# Minibinder design against a Pseudonocardiaceae winged helix-turn-helix domain-containing protein

Target sequence (possibly one domain of the protein): MDERHGEVNVSQRGTYRVIAAELTRRIKDGTYAAGSLLPSEPTLAKEFGVARNTIRSALGTLEAAGAVEALPGQGRRIAGEPDQGVESTTAYERVAAALRAGIQEGKFDAELPLPSEVRLMDEHGVSRNTVRRAYRLLQEEGTIVIRHGAGAFVAPTADDAAQQQRGGR

Starting binder sequence: PEELEAELEEFLRQQEKELEDIMGDFLADVRRAGGSERAMMRAIKEFRMDMREFADDFRRGLRRRLAAAQ

Predicted complex (target, then binder):
Amino acid sequence: MDERHGEVNVSQRGTYRVIAAELTRRIKDGTYAAGSLLPSEPTLAKEFGVARNTIRSALGTLEAAGAVEALPGQGRRIAGEPDQGVESTTAYERVAAALRAGIQEGKFDAELPLPSEVRLMDEHGVSRNTVRRAYRLLQEEGTIVIRHGAGAFVAPTADDAAQQQRGGR
Amino acid sequence: PEELEAELEEFLRQQEKELEDIMGDFLADVRRAGGSERAMMRAIKEFRMDMREFADDFRRGLRRRLAAAQ
């Protein structure tokens, strides 16, 4: 008998309360900084191994308690003010850092385009301009390249470039 | 003092370019709406999101530069 499958379905209401308590703990202990955005619903659903509706219920609890604020089109921001006198990273720098880390970890196939503006806007809870700024930063530092008509791609390494050019050294 | 002023001028110049991009995107969205109320409301929503985030990042960028000068 697989009790795990049955209990997950039966205890869905209790499960969102456990998730809400864990997110609240992360906010209180500073894992999620005041003024920053929570991870997206799909990201949290993946982390906790639950359906998106369960995450929405947990986030609704936090919103009702005033621990987070829903920002239309941007996601949910942890309530409170960032520390005064300490500058947090801009939104576009945070998005760029996340993409750079994923590229370094090999999460993106170099032969496929990087995620669309819309997907990044939703995943990171940021505006279109912020995504474009993040991509511009990555292009200027050489982390990505723009291929006209095809989108943005992970920049080739020196070895990749040499193989593509075949005698172009 | 003069170094801070030059850095602030460069920062403000960059912010002006970002604002121009936001306004250009909004105008393009309005043109694409072609009189559609639903499309116009989407354009306004996108513009509001862009402006809110621009203001937040402007504040952070300005505060960072002022703190570094002290």
């Amino acid at each position: 008998m697989d009790e795990r499958h049955g209990e997950v379905n039966v205890s869905q209401r209790g499960t969102y309360r456990v998730i809400a308590a864990e997110l609240t703990r992360r906010i209180k202990d500073g894992t999620y900084a005041a003024g920053s955005l929570l991870p997206s619903e799909p990201t949290l659903a993946k982390e906790f191994g639950v359906a998106r509706n369960t995450i929405r219920s947990a986030l609704g609890t936090l919103e009702a308690a005033g621990a987070v604020e829903a920002l239309p089109g941007q996601g949910r921001r942890i309530a409170g003010e960032p520390d005064q006198g300490v500058e947090s990273t801009t939104a576009y720098e945070r998005v760029a850092a996340a993409l750079r880390a994923g590229i370094q970890e090999g999460k993106f196939d170099a032969e496929l385009p990087l995620p669309s503006e819309v997907r990044l806007m939703d995943e990171h809870g940021v505006s279109r301009n912020t995504v474009r700024r993040a991509y511009r930063l990555l292009q200027e530092e050489g982390t990505i390249v723009i291929r006209h008509g095809a989108g943005a791609f992970v920049a080739p390494t020196a070895d990749d470039a040499a193989q593509q050019q075949r005698g172009g050294r | 003092p003069e170094e801070l002023e030059a850095e602030l001028e460069e920062f403000l110049r960059q912010q002006e370019k970002e604002l121009e991009d936001i306004m250009g995107d909004f105008l393009a969205d309005v043109r694409r709406a072609g009189g559609s109320e639903r499309a116009m409301m989407r354009a306004i929503k996108e513009f509001r999101m862009d402006m809110r985030e621009f203001a937040d990042d402007f504040r952070r960028g300005l505060r960072r530069r002022l703190a570094a000068a002290q």

All structures and effects on binding described here were computed by a model rather than measured.

## Acidic side chains of binder helix 1

The first variant, E18L/D29K, replaced two carboxylates with a hydrophobic and a basic side chain. The template (the best design so far, here the starting binder) could not be placed reliably on the target, so neither old residue had a known partner. The calculation disfavored the variant. Its position was also uncertain, leaving no contacts to explain the result.

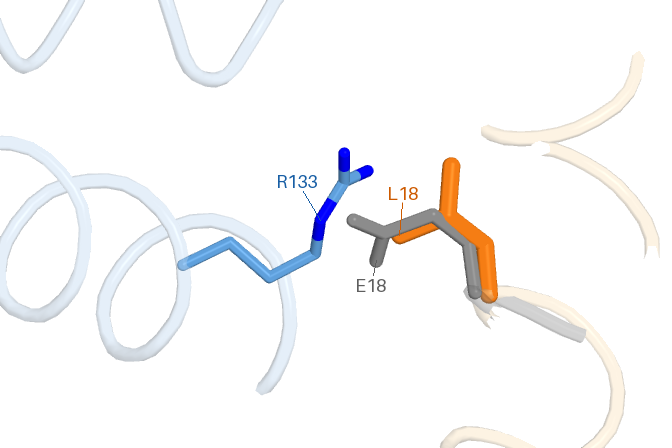
E18L near target Arg133, with the template overlaid on the variant's pose, the old side chain gray, the new one orange and target residues blue. The close-ups each come from a single predicted structure, whose polar contacts are dashed; the text goes by what most predictions agree on, which may be fewer bonds.

D21S/D25L removed two aspartates one turn apart, neither with an assignable contact. Predicted binding was essentially unchanged, and the template was kept. Shedding this negative charge did not settle the binder at any site.

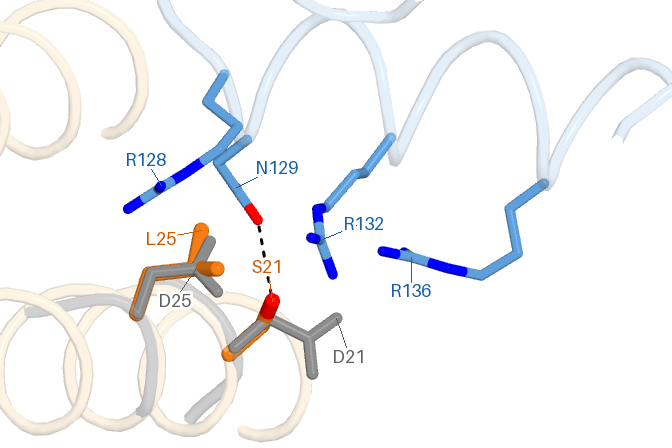
D21S and D25L near target Arg128, Asn129, Arg132 and Arg136, with the template overlaid on the variant's pose.

## The polar face of binder helix 2

E53Q/R64Q exchanged an acid and a base, both without known partners, for neutral amides. By the model, this variant was less likely to bind. It preserved the net charge, but with no dependable complex the cause remained unclear.

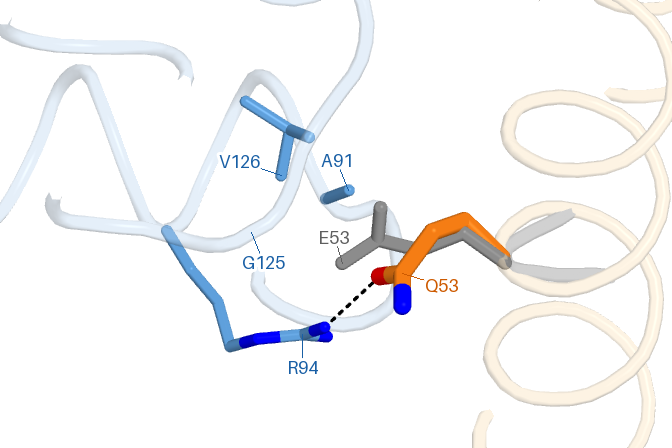
E53Q near target Ala91, Arg94, Gly125 and Val126, with the template overlaid on the variant's pose.

K45H/D57W/R60W/R64Q replaced four charged residues whose contacts were unknown. It was predicted to impair binding. Tryptophan offers a broad surface for burial, yet adding it at two positions produced no well-defined interface.

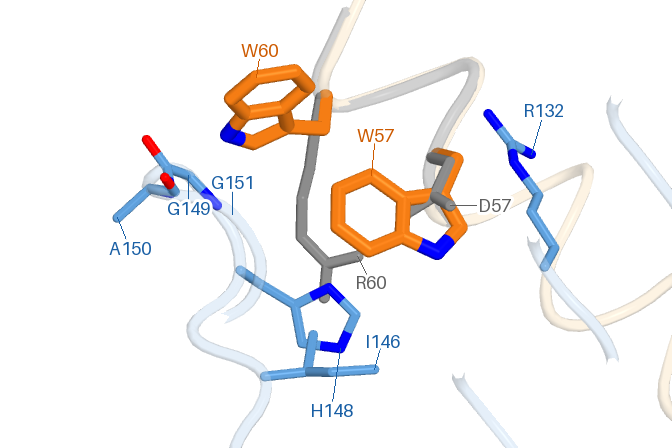
D57W and R60W near target Arg132, Ile146 and His148, with the template overlaid on the variant's pose.

R32Q/E53D/R60E/R64K neutralized an arginine in helix 1 and, in helix 2, shortened an acid, reversed a charge and swapped one base for another. None of the old residues had an established partner. The calculation disfavored this more acidic binder, whose placement stayed uncertain.

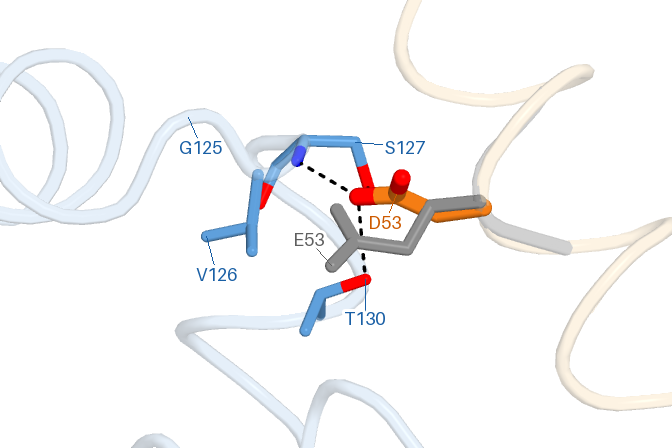
E53D near target Gly125, Val126, Ser127 and Thr130, with the template overlaid on the variant's pose.

D21A/D50N/E53D/D57Q removed one carboxylate from helix 1 and two from helix 2, and shortened Glu53, all at positions with unresolved contacts. The model found it less likely to bind. No reliable complex emerged, and the loss could not be traced to any one mutation.

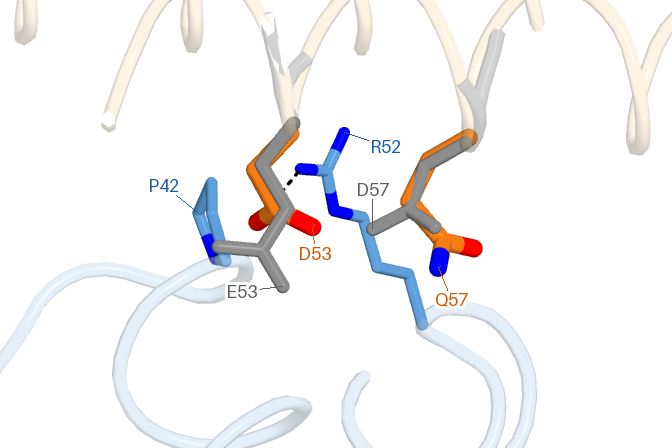
E53D and D57Q near target Pro42 and Arg52, with the template overlaid on the variant's pose.

In D50S/R60H, an acid and a base with no identified partners gave way to smaller, largely uncharged polar residues. The calculation had no real preference between variant and template, so the template stayed. Neither new side chain could be assigned a contact.

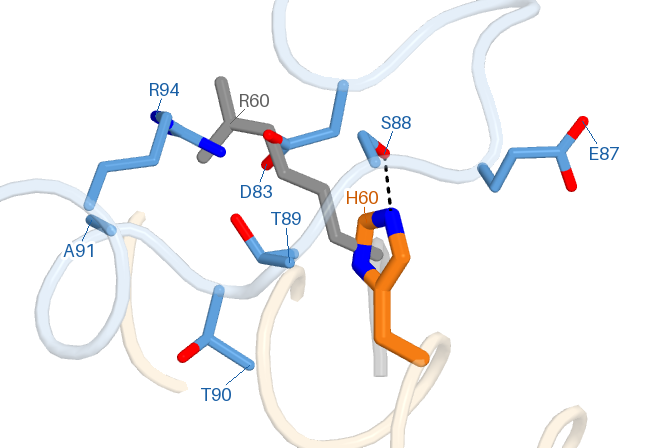
R60H near target Ser88, Thr89, Thr90 and Arg94.

D57E/R60Q lengthened an acid and neutralized the arginine one turn away, again with no known contacts at stake. Binding was predicted to suffer. The binder still lacked a settled position, so no structural reason could be given.

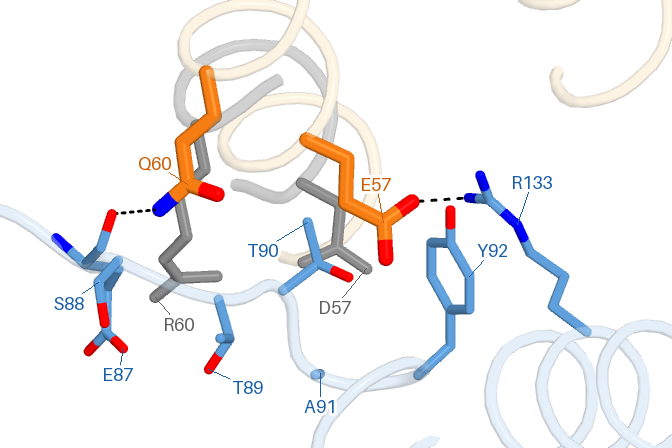
D57E and R60Q near target Thr89, Thr90, Ala91 and Arg133.

D25F/K45L/D56T/R60S put an aromatic ring on helix 1, and a leucine and two small hydroxyl side chains on helix 2. The charged residues they replaced had no defined partners. This variant was disfavored by the calculation, and its added hydrophobic surface found no dependable place on the target.

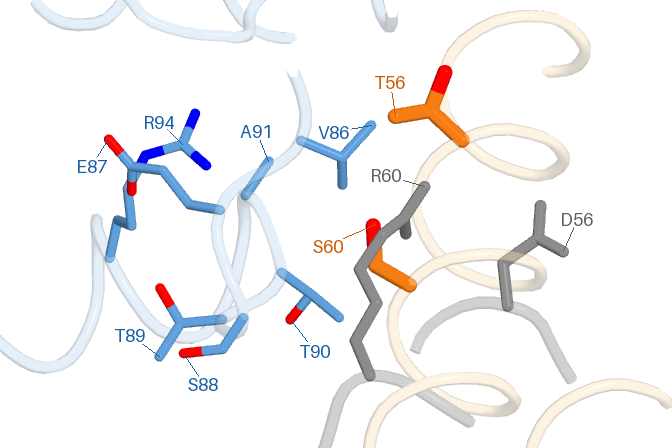
D56T and R60S near target Val86, Glu87, Thr89 and Arg94.

R59I/R64I turned two arginines of unknown role, late in helix 2, into branched hydrophobic residues. By the model, binding became less likely. Neither isoleucine had a trustworthy contact that might account for this.

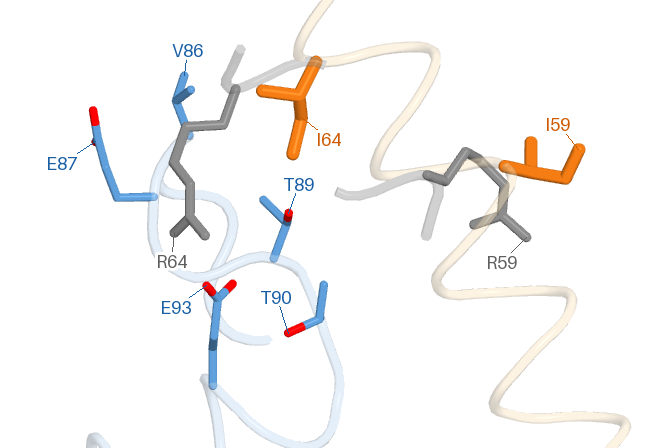
R59I and R64I near target Val86, Glu87, Thr90 and Glu93.

I22K/R59G put a charge in place of a helix 1 isoleucine and removed a helix 2 side chain, neither of which had an established contact. The pair was predicted to impair binding. Glycine tends to destabilize helices, but without a credible complex that explanation remained a guess.

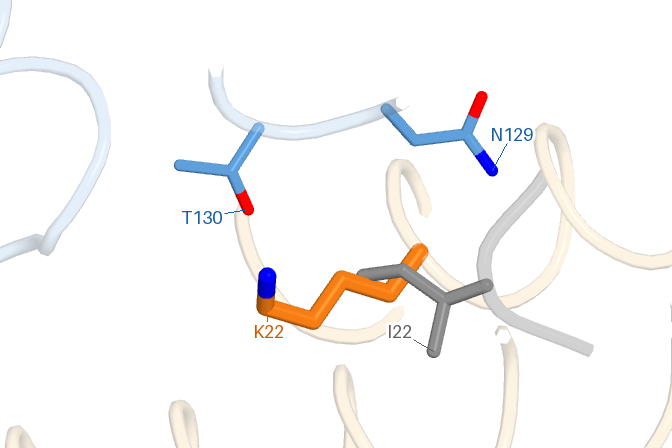
I22K near target Asn129 and Thr130.

## The middle of binder helix 2 and the flanking positions

E46Q/E53D, still made on the starting binder, neutralized one glutamate and shortened another two turns away. Neither had a known partner. The calculation favored this variant, and it became the template.

The binder now had a well-defined position. Its Asp53 lay against target Ser127 and hydrogen-bonded to that residue's backbone and side chain, as well as to Thr130. Binder Gln46 only grazed target Met121 and Arg128. A short carboxylate plausibly suits these closely spaced donors, where a target loop enters a helix. However, E53D had also appeared in two disfavored variants, so any benefit apparently depended on the accompanying residues, and neither mutation could be credited alone.

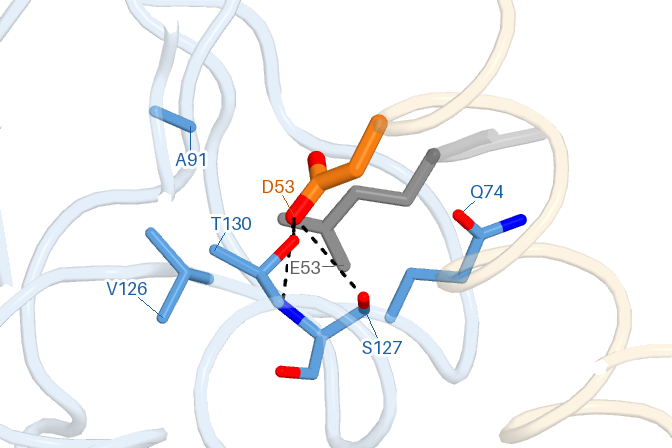
E53D near target Val126, Ser127 and Thr130.

D29E/R52E altered two residues of this new template. Binder Asp29 formed a salt bridge with target Arg128, while binder Arg52 rested on target Leu37 and hydrogen-bonded to the Gly125 backbone. The variant was far less likely to bind, by the model, and could no longer be placed reliably. Glutamate cannot donate the hydrogen bond that arginine did, and the longer acid at 29 may have fitted its salt bridge poorly. Either change could have been responsible.

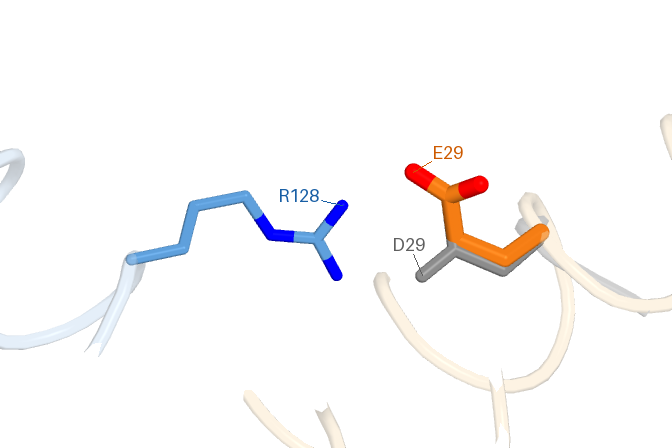
D29E near target Arg128, with the variant overlaid on the template's pose.

Q46R/R48P/D57Q/R64M ran along helix 2. In the template, Gln46 brushed target Met121 and Arg128, and Arg48 touched target Gln74. Binder Asp57 sat against target Thr90 and Ala91 and hydrogen-bonded to the Ala91 backbone, while binder Arg64 bonded to the target's Ser88 backbone and paired with its Glu93. The calculation strongly disfavored the variant, and the defined binding mode disappeared. Several causes were plausible: a positive charge beside target Arg128, a proline within the helix, an amide replacing the acid at 57, and a methionine unable to form a salt bridge.

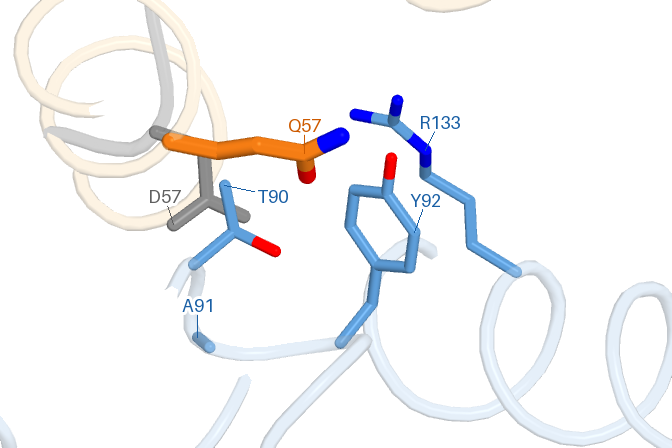
D57Q near target Thr90, Ala91, Tyr92 and Arg133, with the variant overlaid on the template's pose.

E18D/R52D/D57E/R63K combined a charge reversal with three charge-preserving swaps. Binder Glu18 lay along target Arg133 and formed salt bridges with it and Arg136. Binder Arg52 met target Leu37 and Gly125, Asp57 met target Thr90 and Ala91, and Arg63 only skimmed target Asp83 and Glu87. The mutations were predicted to impair binding severely, and no reliable placement remained. An acid at 52 was shared with an earlier large loss, making it a suspect. Reach may also have mattered, since Asp18 could fall short of the arginines and Glu57 overshoot the backbone.

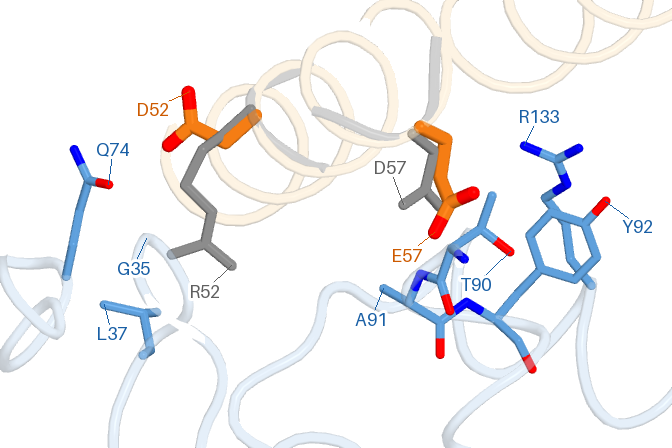
R52D and D57E near target Leu37, Gln74, Thr90 and Ala91, with the variant overlaid on the template's pose.

D29I/M49Q/R52K/R63Y changed the binder's salt-bridge partner for target Arg128, the methionine resting on target Ser127, the arginine at target Leu37 and Gly125, and the peripheral Arg63. By the model, binding became much less likely. The complex was again undefined. Isoleucine cannot pair with Arg128, and glutamine is a more polar cover for Ser127 than methionine, though these possible costs were not separated.

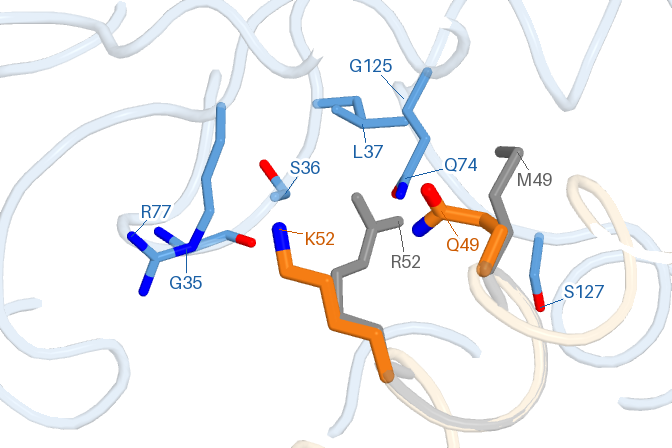
M49Q and R52K near target Leu37, Gly125 and Ser127, with the variant overlaid on the template's pose.

R52K/R59P again replaced the arginine that contacted target Leu37 and Gly125, this time with a mutation at binder Arg59, which had no persistent contact. Predicted binding stayed about level, and the template was retained. Neither new residue engaged the target consistently, and binder Arg64 lost its hydrogen bond to the target's Ser88 backbone. The contacts of Arg52 thus appeared dispensable, at least with a positive charge kept there. This suggested that the previous variant's loss involved its other mutations. The contacts did not explain why a helical proline was tolerated.

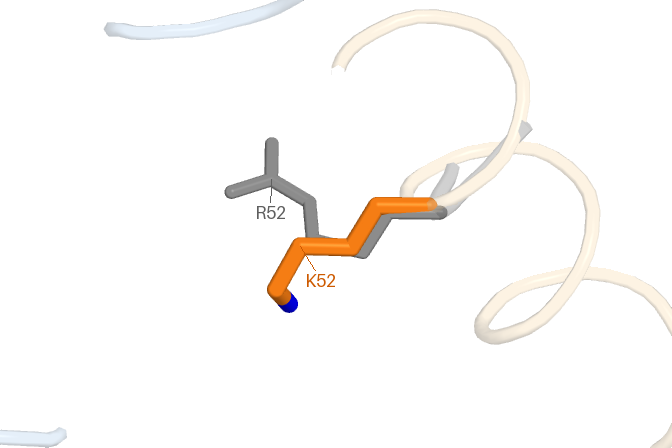
R52K, with the template overlaid on the variant's pose and no target residue close enough to be drawn.

## Early helix 1 and late helix 2

E10R/R60V reversed the charge of binder Glu10, which had no lasting contact, and replaced binder Arg60. That arginine hydrogen-bonded to the target's Thr89 backbone and leaned on Thr90, but also lay close to the like-charged target Arg94. The calculation strongly favored the variant, which became the next template.

Val60 nestled against target Ser88, Thr89 and Thr90, while Arg10 remained uninvolved. A compact nonpolar side chain probably fitted this loop while relieving repulsion, outweighing the lost hydrogen bond. Removing the arginine was not sufficient in every setting: Trp, Glu, His, Gln and Ser at 60 had brought no predicted gain, although all were tested on the starting binder alongside other mutations. A longer-range contribution from E10R could not be excluded.

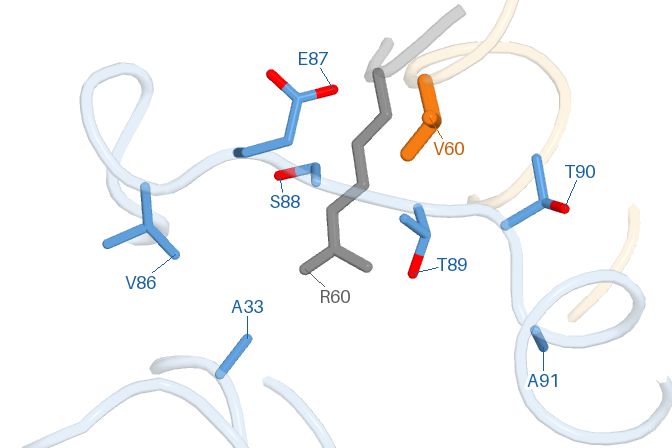
R60V near target Ser88, Thr89 and Thr90.

A6R/E7S/Q15E/F54W made three changes in helix 1 and enlarged an aromatic residue in helix 2. Binder Ala6 and Glu7 had no consistent contacts, while Gln15 and Phe54 each touched target Arg133 only lightly. The variant was predicted to improve binding and was carried forward. Glu15 formed a salt bridge with target Arg133, Trp54 still only grazed it, and Arg6 and Ser7 made no lasting contact. The added acid beside this basic patch was the likeliest reason, although Q15E was never tested alone.

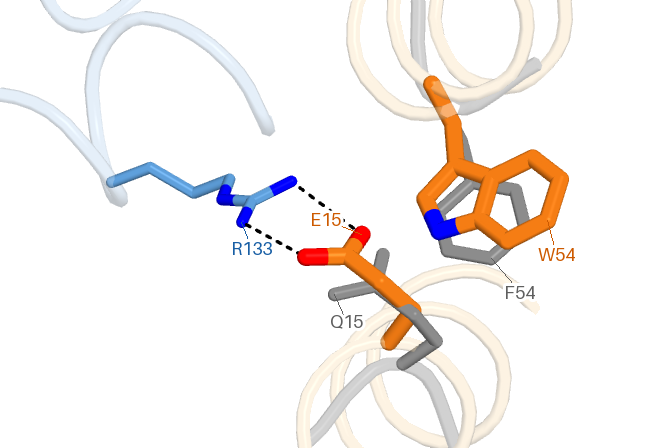
Q15E and F54W near target Arg133.

## The whole interface

The best design combined E46Q/E53D, E10R/R60V and A6R/E7S/Q15E/F54W. By the model, it was far more likely to bind than the starting binder, and its interface was predicted with confidence.

Final binder sequence: PEELERSLERFLRQEEKELEDIMGDFLADVRRAGGSERAMMRAIKQFRMDMRDWADDFRVGLRRRLAAAQ

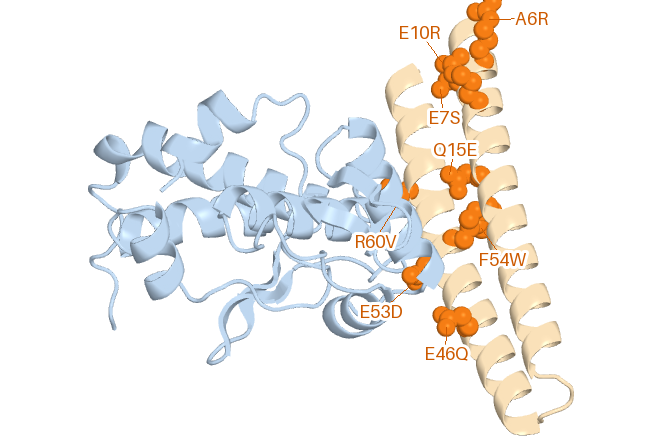
The final complex, with the target pale blue, the binder pale orange and side chains that differ from the start shown as orange spheres.

## What the target wants from a binder

The predictions favored acids on binder helix 1 facing the target's arginines. Glu15 paired with Arg133, Glu18 with Arg133 and Arg136, Asp25 with Arg132, and Asp29 with Arg128. Among these acids, binder Ile22 supplied a nonpolar contact with target Asn129.

On helix 2, the modelled interface relied on short carboxylates that accepted hydrogen bonds. Asp50 engaged target Ser127 and the backbone of Arg128 and Asn129, Asp53 engaged Ser127 and Thr130, and Asp57 engaged the Ala91 backbone. Beside them, the uncharged binder residues Gln46 and Met49 covered target Arg128 and Ser127, respectively. Further along, the favored design had a small hydrophobic Val60 against target Thr89 and Thr90, and a long, basic Arg64 reaching target Glu93 and the Ser88 backbone.

The calculations argued against an acid at binder position 52, a positive charge at 60 near target Arg94, and replacing Glu18, Asp29, Asp57 or Arg64, even with a similar side chain. Every variant carried several mutations, so these preferences were inferred from combinations and from the modelled contacts.